# Side-chain changes in a minibinder against an acyl-CoA dehydrogenase/oxidase domain protein

The target was an Actinomycetes protein containing an acyl-CoA dehydrogenase/oxidase C-terminal domain. Its site combined a proline-rich N-terminal loop with a helical surface of aromatic and polar residues.

Target sequence: MSPTAVSARPGPPGGPAPSGPATPFGFPRRLDALHADVLREDAGGPPGRRVPSPDGLVLLAAADRDGSSPGRFGLACRPATPEELAVPAPAREAFGAGLLALHCDLVEHTVRHALDHLGARTSGGADLLSRQLVQAGLADAALVLLEERAGGPPAGRDALGRAHLRLVAAGRTLLRLLGASGFLADGPGGELHAAEIAVNVYAHPGSEG

Starting 72-residue minibinder: SDEWEYWSEKFPLSKATQYSVFIYKNGKEVAFASIMIDKEGNATVQYVEIYDEDVTEEEIDAVIEAIIKQLQ

The two are predicted to dock like this:
């Protein structure tokens, strides 16, 4: 079987970039709010600081959407300033816990979206097997939410990262149930990936962990 | 025969690089993929969005595999 041939383009697209997915849950705005909330009690630094990642990066809501990876999803990423690198460990830990809670809230939003969308389509005589698979997928995602919310804050970067990866997997299950509708302008697919970008920046597990 | 092209933008992290990949079929943007490639060359496809009704998931998977070989 011959491999599929593909060529790199010499530069970015010539026309305007397609608009990125909508943010009906508001993950970028809620990420900005989380930064502000965590740092409100740390009056010792300049205003406008963000919590840095372990790699010295900051992820925040984008002022303008563009075609870049974070920008397509309403996010911007930049190096932390020296003032941001000085953010103390308790604030970084609070941000980690808050980000996990935000990810849980997004998955819950996605469950509610799936219930509303699929309930309207399954109200009249749907195939019993299809409804059973839908209910199992929704129950699996809901179980992940209950488990992550019932536990205390995960201890350490690897445990936090594994918790996020379980939520990413729950989101993927929900998108499979939604099919193409999950990626409509007001569907959850783009925001679930925005949360995954935040996991990549802040909570990526250790090697293969 | 179809002409497949891509354009990508790097987003480096300490343990991996995330690529935004824009996929074109016969000059038309038809798909987007977000791909993570770690320092050992292992690739994970984290997100795929197909914009064109006539493009199949199977076609895009094959194109993404070819793109990954070029990015590695």
């Amino acid at each position: 079987m011959s491999p599929t041939a593909v060529s790199a383009r010499p530069g970015p697209p010539g026309g305007p970039a397609p608009s990125g997915p909508a943010t009906p849950f508001g993950f970028p705005r809620r990420l900005d709010a989380l930064h502000a909330d965590v740092l409100r009690e740390d009056a010792g630094g300049p205003p406008g600081r963000r919590v840095p990642s372990p790699d010295g990066l900051v992820l925040l809501a984008a002022a303008d959407r563009d075609g870049s990876s974070p920008g397509r999803f309403g996010l911007a990423c930049r190096p932390a300033t020296p003032e941001e690198l000085a953010v103390p460990a308790p604030a970084r830990e609070a941000f980690g816990a808050g980000l996990l809670a935000l990810h849980c809230d997004l998955v819950e939003h996605t469950v509610r979206h799936a219930l509303d969308h699929l309930g309207a389509r399954t109200s009249g005589g749907a195939d019993l097997l299809s409804r059973q698979l839908v209910q199992a997928g929704l129950a699996d995602a809901a179980l992940v939410l209950l488990e992550e919310r019932a536990g205390g804050p995960p201890a350490g970067r690897d445990a936090l990262g594994r918790a996020h990866l379980r939520l990413v997997a729950a989101g993927r299950t929900l998108l499979r149930l939604l099919g193409a509708s999950g990626f409509l302008a007001d569907g959850p697919g783009g925001e679930l990936h925005a949360a995954e970008i935040a996991v990549n920046v802040y909570a990526h597990p250790g090697s293969e962990g | 025969s179809d002409e497949w092209e891509y354009w990508s933008e790097k987003f480096p992290l300490s343990k991996a690089t995330q690529y935004s990949v824009f996929i074109y079929k016969n000059g038309k943007e038809v798909a987007f993929a977000s791909i993570m490639i770690d320092k050992e060359g292992n690739a994970t496809v984290q997100y795929v969005e197909i914009y064109d009704e006539d493009v199949t998931e199977e076609e895009i998977d094959a194109v993404i595999e070819a793109i990954i070989k070029q990015l590695q």

In the starting model, binder strand 1 paired with the target's N-terminal loop, and the four-stranded sheet lay against the target's helices. All structures described here, and every gain, loss or lack of effect, were computational estimates rather than measurements. Each candidate was built on the best design so far, the current lead.

## The face of the sheet

Candidate 1 changed Gln46 to Asn in strand 4, and its predicted grip on the target was far tighter than before. Glutamine had rested against target Glu196 and hydrogen-bonded to target Asn200, whereas the shorter asparagine only grazed target Arg172. The binder shifted, bringing its Glu9 against target Gly71, Phe73 and the Arg72 backbone, while its Phe11 left target Cys77 and Val201. The gain probably came from this new seating more than from the asparagine's own contacts. This became the current lead.

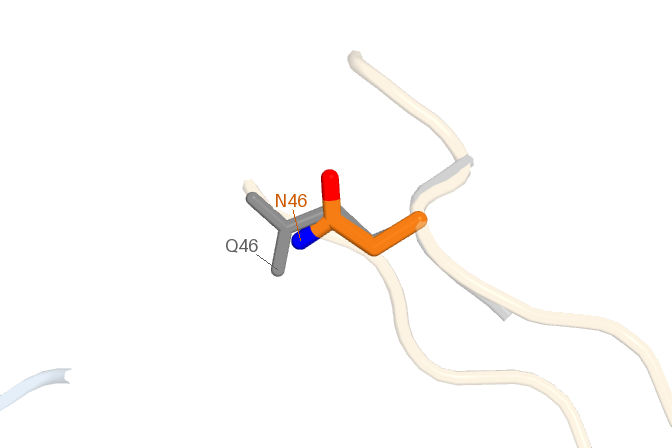
Gln46 to Asn, with the old binder laid onto the new pose, the old side chain gray and the new orange; target residues, blue in close-ups, are too distant to appear here. Each close-up shows one of several predicted models, with close polar atoms joined by dashes; the discussion ignores those that don't recur across predictions.

Candidate 2, the Phe11 to Leu form, was predicted to grip the target far less tightly. On strand 1, the ring had lain against target Phe73, Leu75 and Ile197. Leucine met target Cys77 instead, and binder Glu9 lost target Phe73. The smaller side chain apparently could not span that hydrophobic patch, and Phe11 stayed.

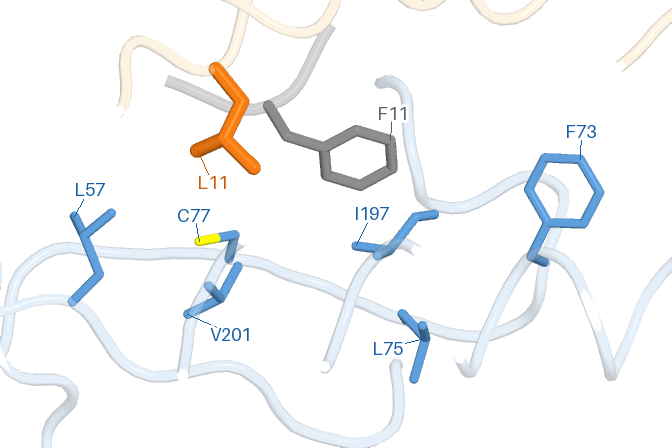
Phe11 to Leu, with target Leu57, Phe73, Leu75, Cys77, Ile197 and Val201.

Candidate 3 combined Trp7 to Glu, Phe11 to Leu, Phe32 to Gly and Ala62 to Glu, making a far poorer predicted binder than the current lead. Three aromatic side chains went at once, including Trp7, which had touched target Arg9, Gly11 and Arg72, and Phe32, which had touched target Phe183 and His193. The candidate could not be placed reliably and was dropped, with no single change to blame.

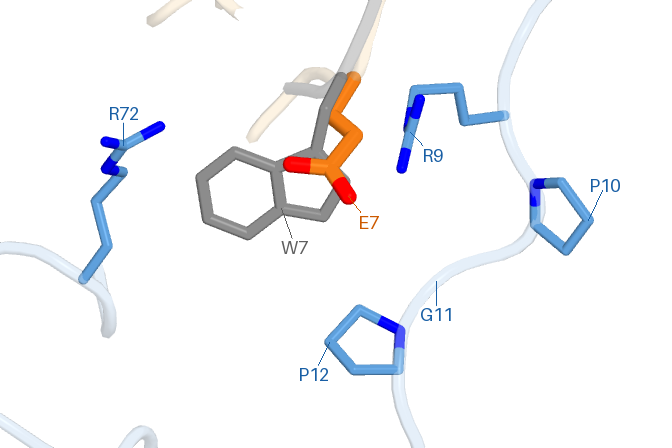
Trp7 to Glu, with target Arg9, Pro10, Gly11, Pro12 and Arg72.

When Phe11 to Asp, Leu13 to Val, Phe32 to Met and Tyr51 to Ala were introduced in candidate 4, computed binding was greatly weakened. Its position on the target was uncertain. Plausible costs were a charge facing the hydrophobic patch and the loss of the Tyr51 ring from target Ala180, Phe183 and Leu184. None was kept.

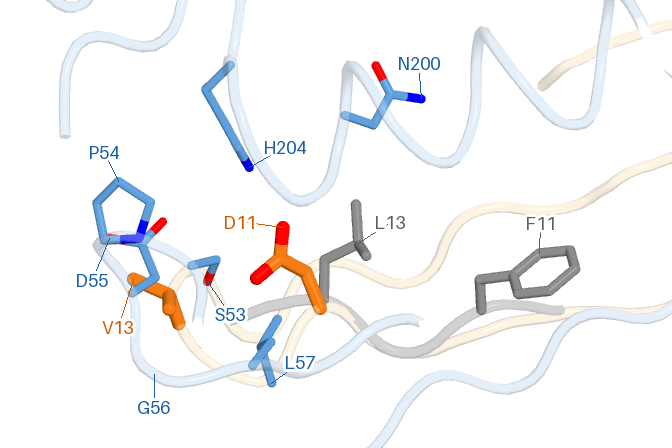
Phe11 to Asp and Leu13 to Val, laid onto the earlier pose, near target Asp55, Leu57, Asn200 and His204.

Candidate 5 carried Glu9 to Asp, Phe22 to Arg, Tyr24 to Leu and Tyr47 to Asp, and its modelled grip was far looser. Phe22 had contacted target Arg72, Phe73 and Phe183, but arginine moved to target Pro13 and put a positive charge near target Arg72. Asp47 lost the tyrosine's contact with target Arg172. Repulsion and lost aromatic packing may both have contributed, and the current lead stood.

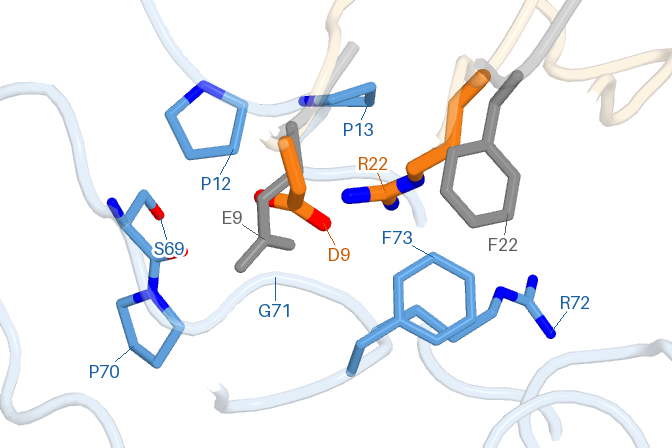
Glu9 to Asp and Phe22 to Arg, with target Pro13, Gly71, Arg72 and Phe73.

## The margins of the interface

Candidate 6, the Lys15 to Phe form, was predicted to grip more tightly. In the loop after strand 1, lysine had only brushed target Gly209. Phenylalanine settled against target His204, and binder Tyr24 picked up target Pro13. A flat ring probably offered the histidine a better packing partner than a flexible, charged chain did. This became the current lead.

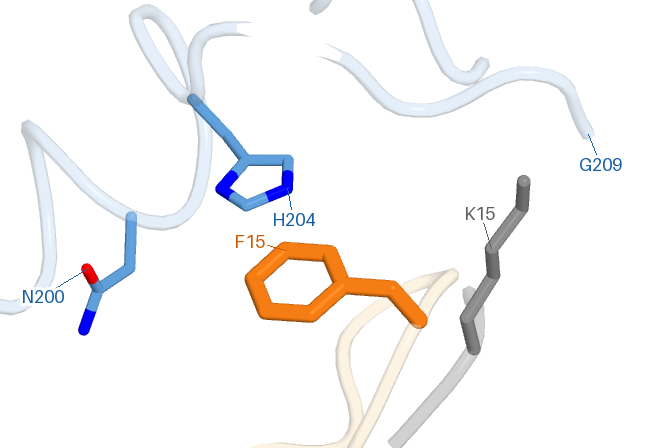
Lys15 to Phe, with target Asn200, His204 and Gly209.

Relative to the current lead, Thr44 to Asp made candidate 7 a roughly equivalent predicted binder. Neither side chain kept a steady target contact from this strand 4 position. Binder Asn46 gained hydrogen bonds to target Arg172 without evident benefit, and Thr44 was retained.

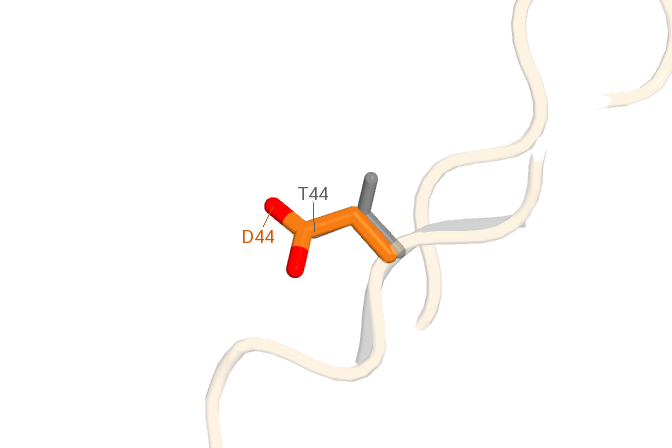
Thr44 to Asp, with no target residue near enough to draw.

## The nonpolar side chains of strands 1 to 3

When Phe11 to Leu was introduced in candidate 8, now alongside Phe15, predicted binding was weakened. Leucine again traded target Phe73, Leu75 and Ile197 for Cys77, supporting the idea that this pose relied on the ring's reach. The change was set aside.

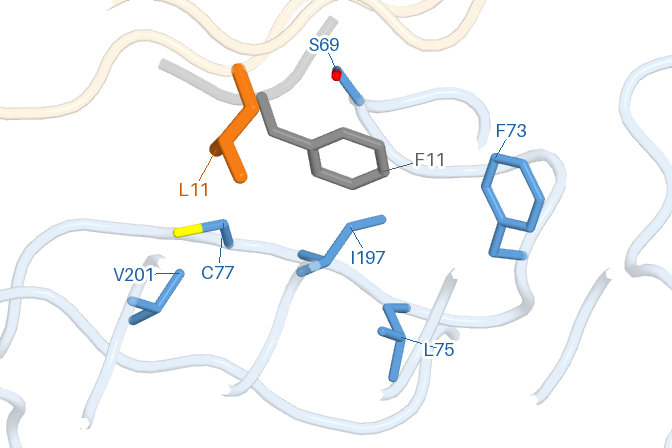
Phe11 to Leu, with target Ser69, Phe73, Leu75, Cys77, Ile197 and Val201.

Candidate 9 changed Phe22 to Trp in strand 2, and its computed grip was far looser. The side chain left target Arg72 and Phe73 for Pro13 and Gly67. The whole binder moved, and its Trp7 and Glu9 lost contacts with target Arg72. The larger ring seemed not to fit the existing arrangement, so Phe22 stayed.

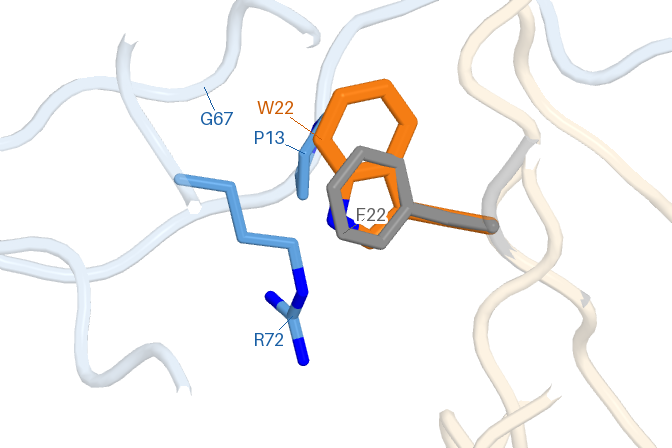
Phe22 to Trp, with the old binder laid onto the new pose, near target Pro13, Gly67 and Arg72.

Candidate 10, the Phe32 to Met form, was expected to grip less tightly. From strand 3, methionine still reached target Phe183 and His193 but no longer Phe73. A broad, rigid ring probably bridged this aromatic cluster better, and Phe32 was kept.

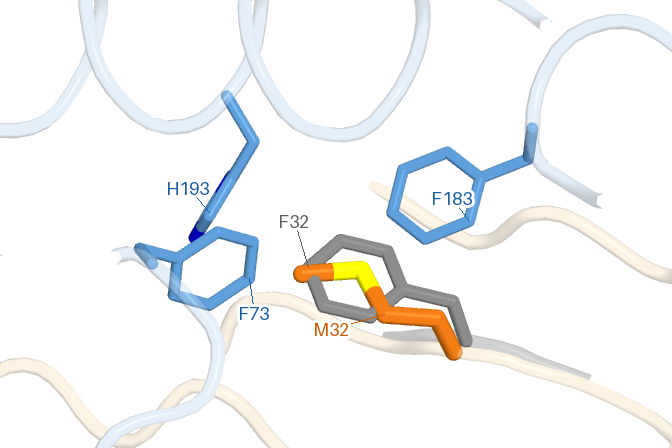
Phe32 to Met, with target Phe73, Phe183 and His193.

Leu13 to Ile, in strand 1, made candidate 11 a poorer predicted binder than the current lead. Isoleucine kept the contact with target Asn200 and added target Leu57, so the contacts did not explain the loss. Leucine remained.

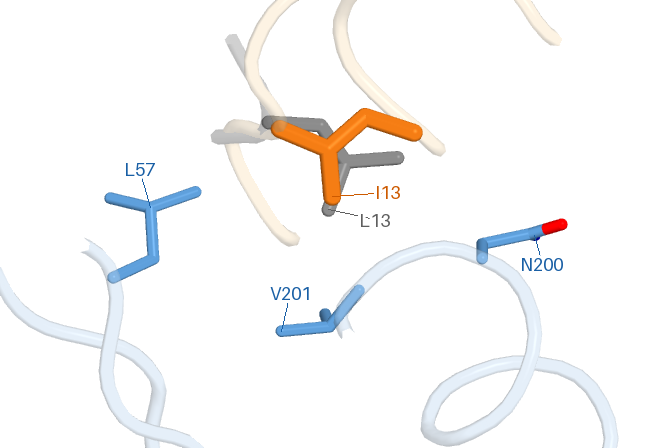
Leu13 to Ile, with target Leu57, Asn200 and Val201.

When candidate 12 introduced Leu13 to Gln, Phe32 to Leu, Ser34 to Tyr and Gln70 to Arg, modelled binding was greatly weakened. No dependable placement emerged. Tyrosine may have crowded target His193, while the other changes removed the Phe32 ring, made position 13 polar and replaced a hydrogen-bond partner of the target Val6 backbone. The set was discarded.

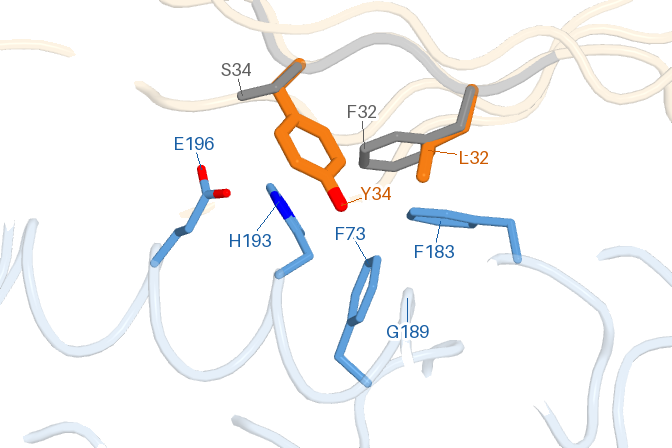
Ser34 to Tyr and Phe32 to Leu, laid onto the earlier pose, near target Phe73, Phe183, His193 and Glu196.

## Along target His193 to His204

Candidate 13 combined Phe11 to Leu, Phe15 to Trp, Ser34 to Thr and Asn46 to Gln, and its predicted grip was tighter than before. Where Phe15 had met only target His204, tryptophan also covered target Asn200 and Gly206 and hydrogen-bonded to the Asn200 backbone. Ser34 had skimmed target His193, whereas threonine both packed against it and formed a hydrogen bond. Gln46 made hydrogen bonds to target Glu196 and Asn200, and Leu11 again met target Cys77.

The pose shifted too, with binder Glu9 bonding to the backbone of target Ser69 instead of Arg72. Leu11, unfavorable alone, may have been accommodated or simply outweighed. No single change could be credited, and all four passed into the current lead.

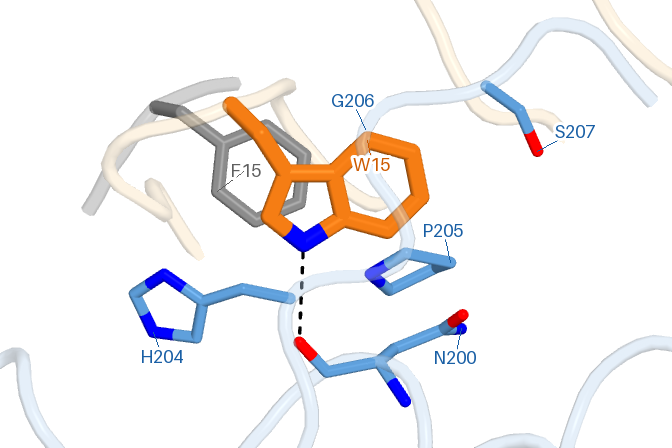
Phe15 to Trp, with target Asn200, His204, Pro205, Gly206 and Ser207.

Candidate 14, the Thr34 to Gly form, was computed to grip far less tightly. Both the hydrogen bond and the packing with target His193 vanished, the binder shifted, and its Trp15 lost target Asn200. Threonine appeared to help anchor the pose, and glycine may also have loosened strand 3. Thr34 stayed.

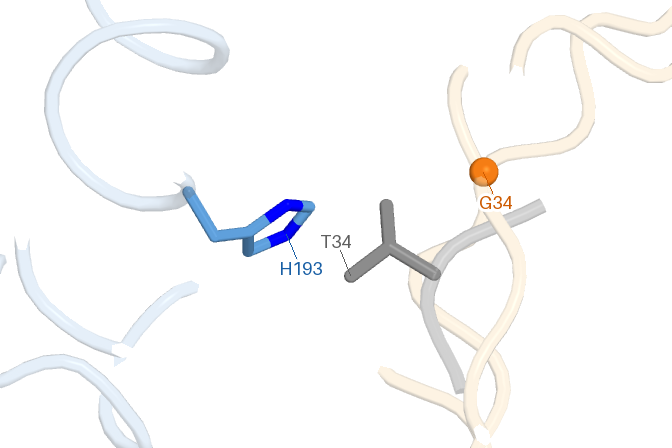
Thr34 to Gly, with target His193.

Relative to the current lead, Gln46 to Tyr made candidate 15 a far poorer predicted binder. The hydrogen bonds to target Glu196 and Asn200 gave way to glancing contacts, and binder Met36 lost target Asn200. The bulky ring probably could not reproduce the amide's donor and acceptor geometry, and it was not kept.

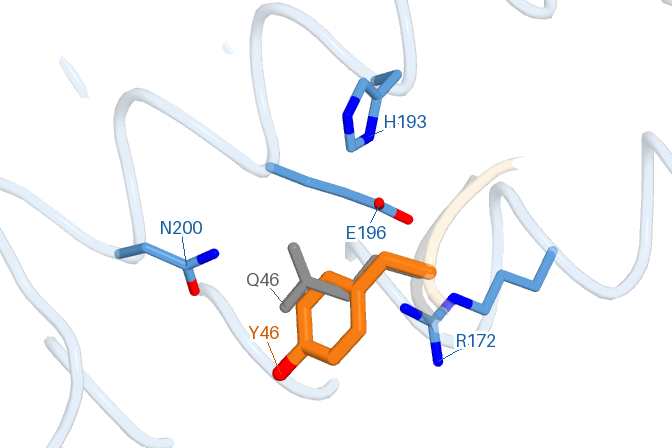
Gln46 to Tyr, with target Arg172, His193, Glu196 and Asn200.

## Beside the target's N-terminal loop

When Trp7 to Glu, Tyr24 to Phe, Thr34 to Ser and Gln46 to Glu were introduced in candidate 16, predicted binding was greatly weakened. Glu7 formed a salt bridge with target Arg9 but gave up tryptophan's packing along target Pro10, Gly11 and Pro12. Phe24 lost target Pro13, while Ser34 still held target His193. Glu46 kept a hydrogen bond to target Asn200 but placed a negative charge beside target Glu196. That repulsion and the lost tryptophan were likely costs, though neither was isolated. The current lead stood.

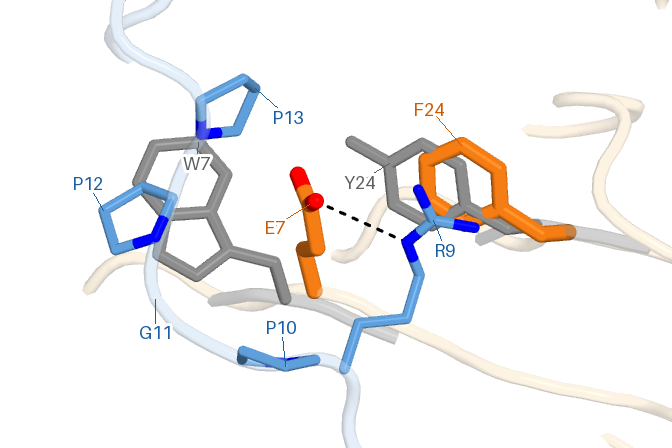
Trp7 to Glu and Tyr24 to Phe, with target Arg9 through Pro13.

Candidate 17 changed only Tyr24 to Phe, and its modelled grip was about as tight as before. Both rings lay against target Arg9 and Pro13 from strand 2, suggesting that the hydroxyl added little. Tyr24 was retained.

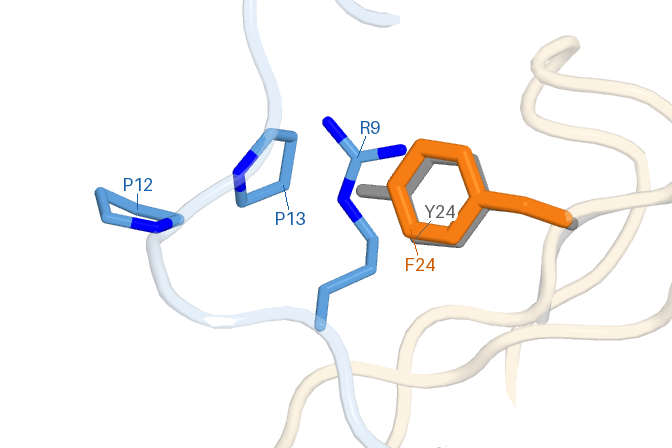
Tyr24 to Phe, with target Arg9, Pro12 and Pro13.

## The whole interface

Candidate 13 was the best design overall, with a confidently modelled interface and far better predicted binding than the start. Because position 46 had returned to glutamine, its net changes were Phe11 to Leu, Lys15 to Trp and Ser34 to Thr.

Final sequence: SDEWEYWSEKLPLSWATQYSVFIYKNGKEVAFATIMIDKEGNATVQYVEIYDEDVTEEEIDAVIEAIIKQLQ

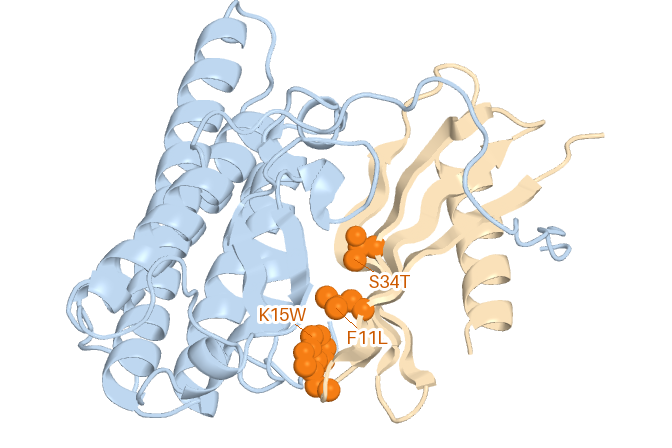
The final complex, with the target pale blue, the binder pale orange and side chains that differ from the start as orange spheres.

The predictions favored a binder that engaged both the target's N-terminal loop and its helical surface. At the loop, binder Trp4 and Tyr6 supplied backbone pairing, though neither was varied. The favored design also had tryptophan at position 7 against the target's prolines, and either tyrosine or phenylalanine served at 24. Elsewhere the predictions favored an aromatic ring at 15 against target His204, leucine at 13, phenylalanine at 22 and 32, and a small hydroxyl-bearing side chain at 34 for target His193.

Binder positions 11 and 46 depended on context: phenylalanine and asparagine suited one pose, while leucine and glutamine accompanied Trp15 and Thr34 in the final one. The predictions argued against extra bulk at 22 or 46, isoleucine at 13, loss of the ring at 32 and glycine at 34. Less certainly, since these came only in combined changes, they also disfavored like charges beside target Arg72 or Glu196.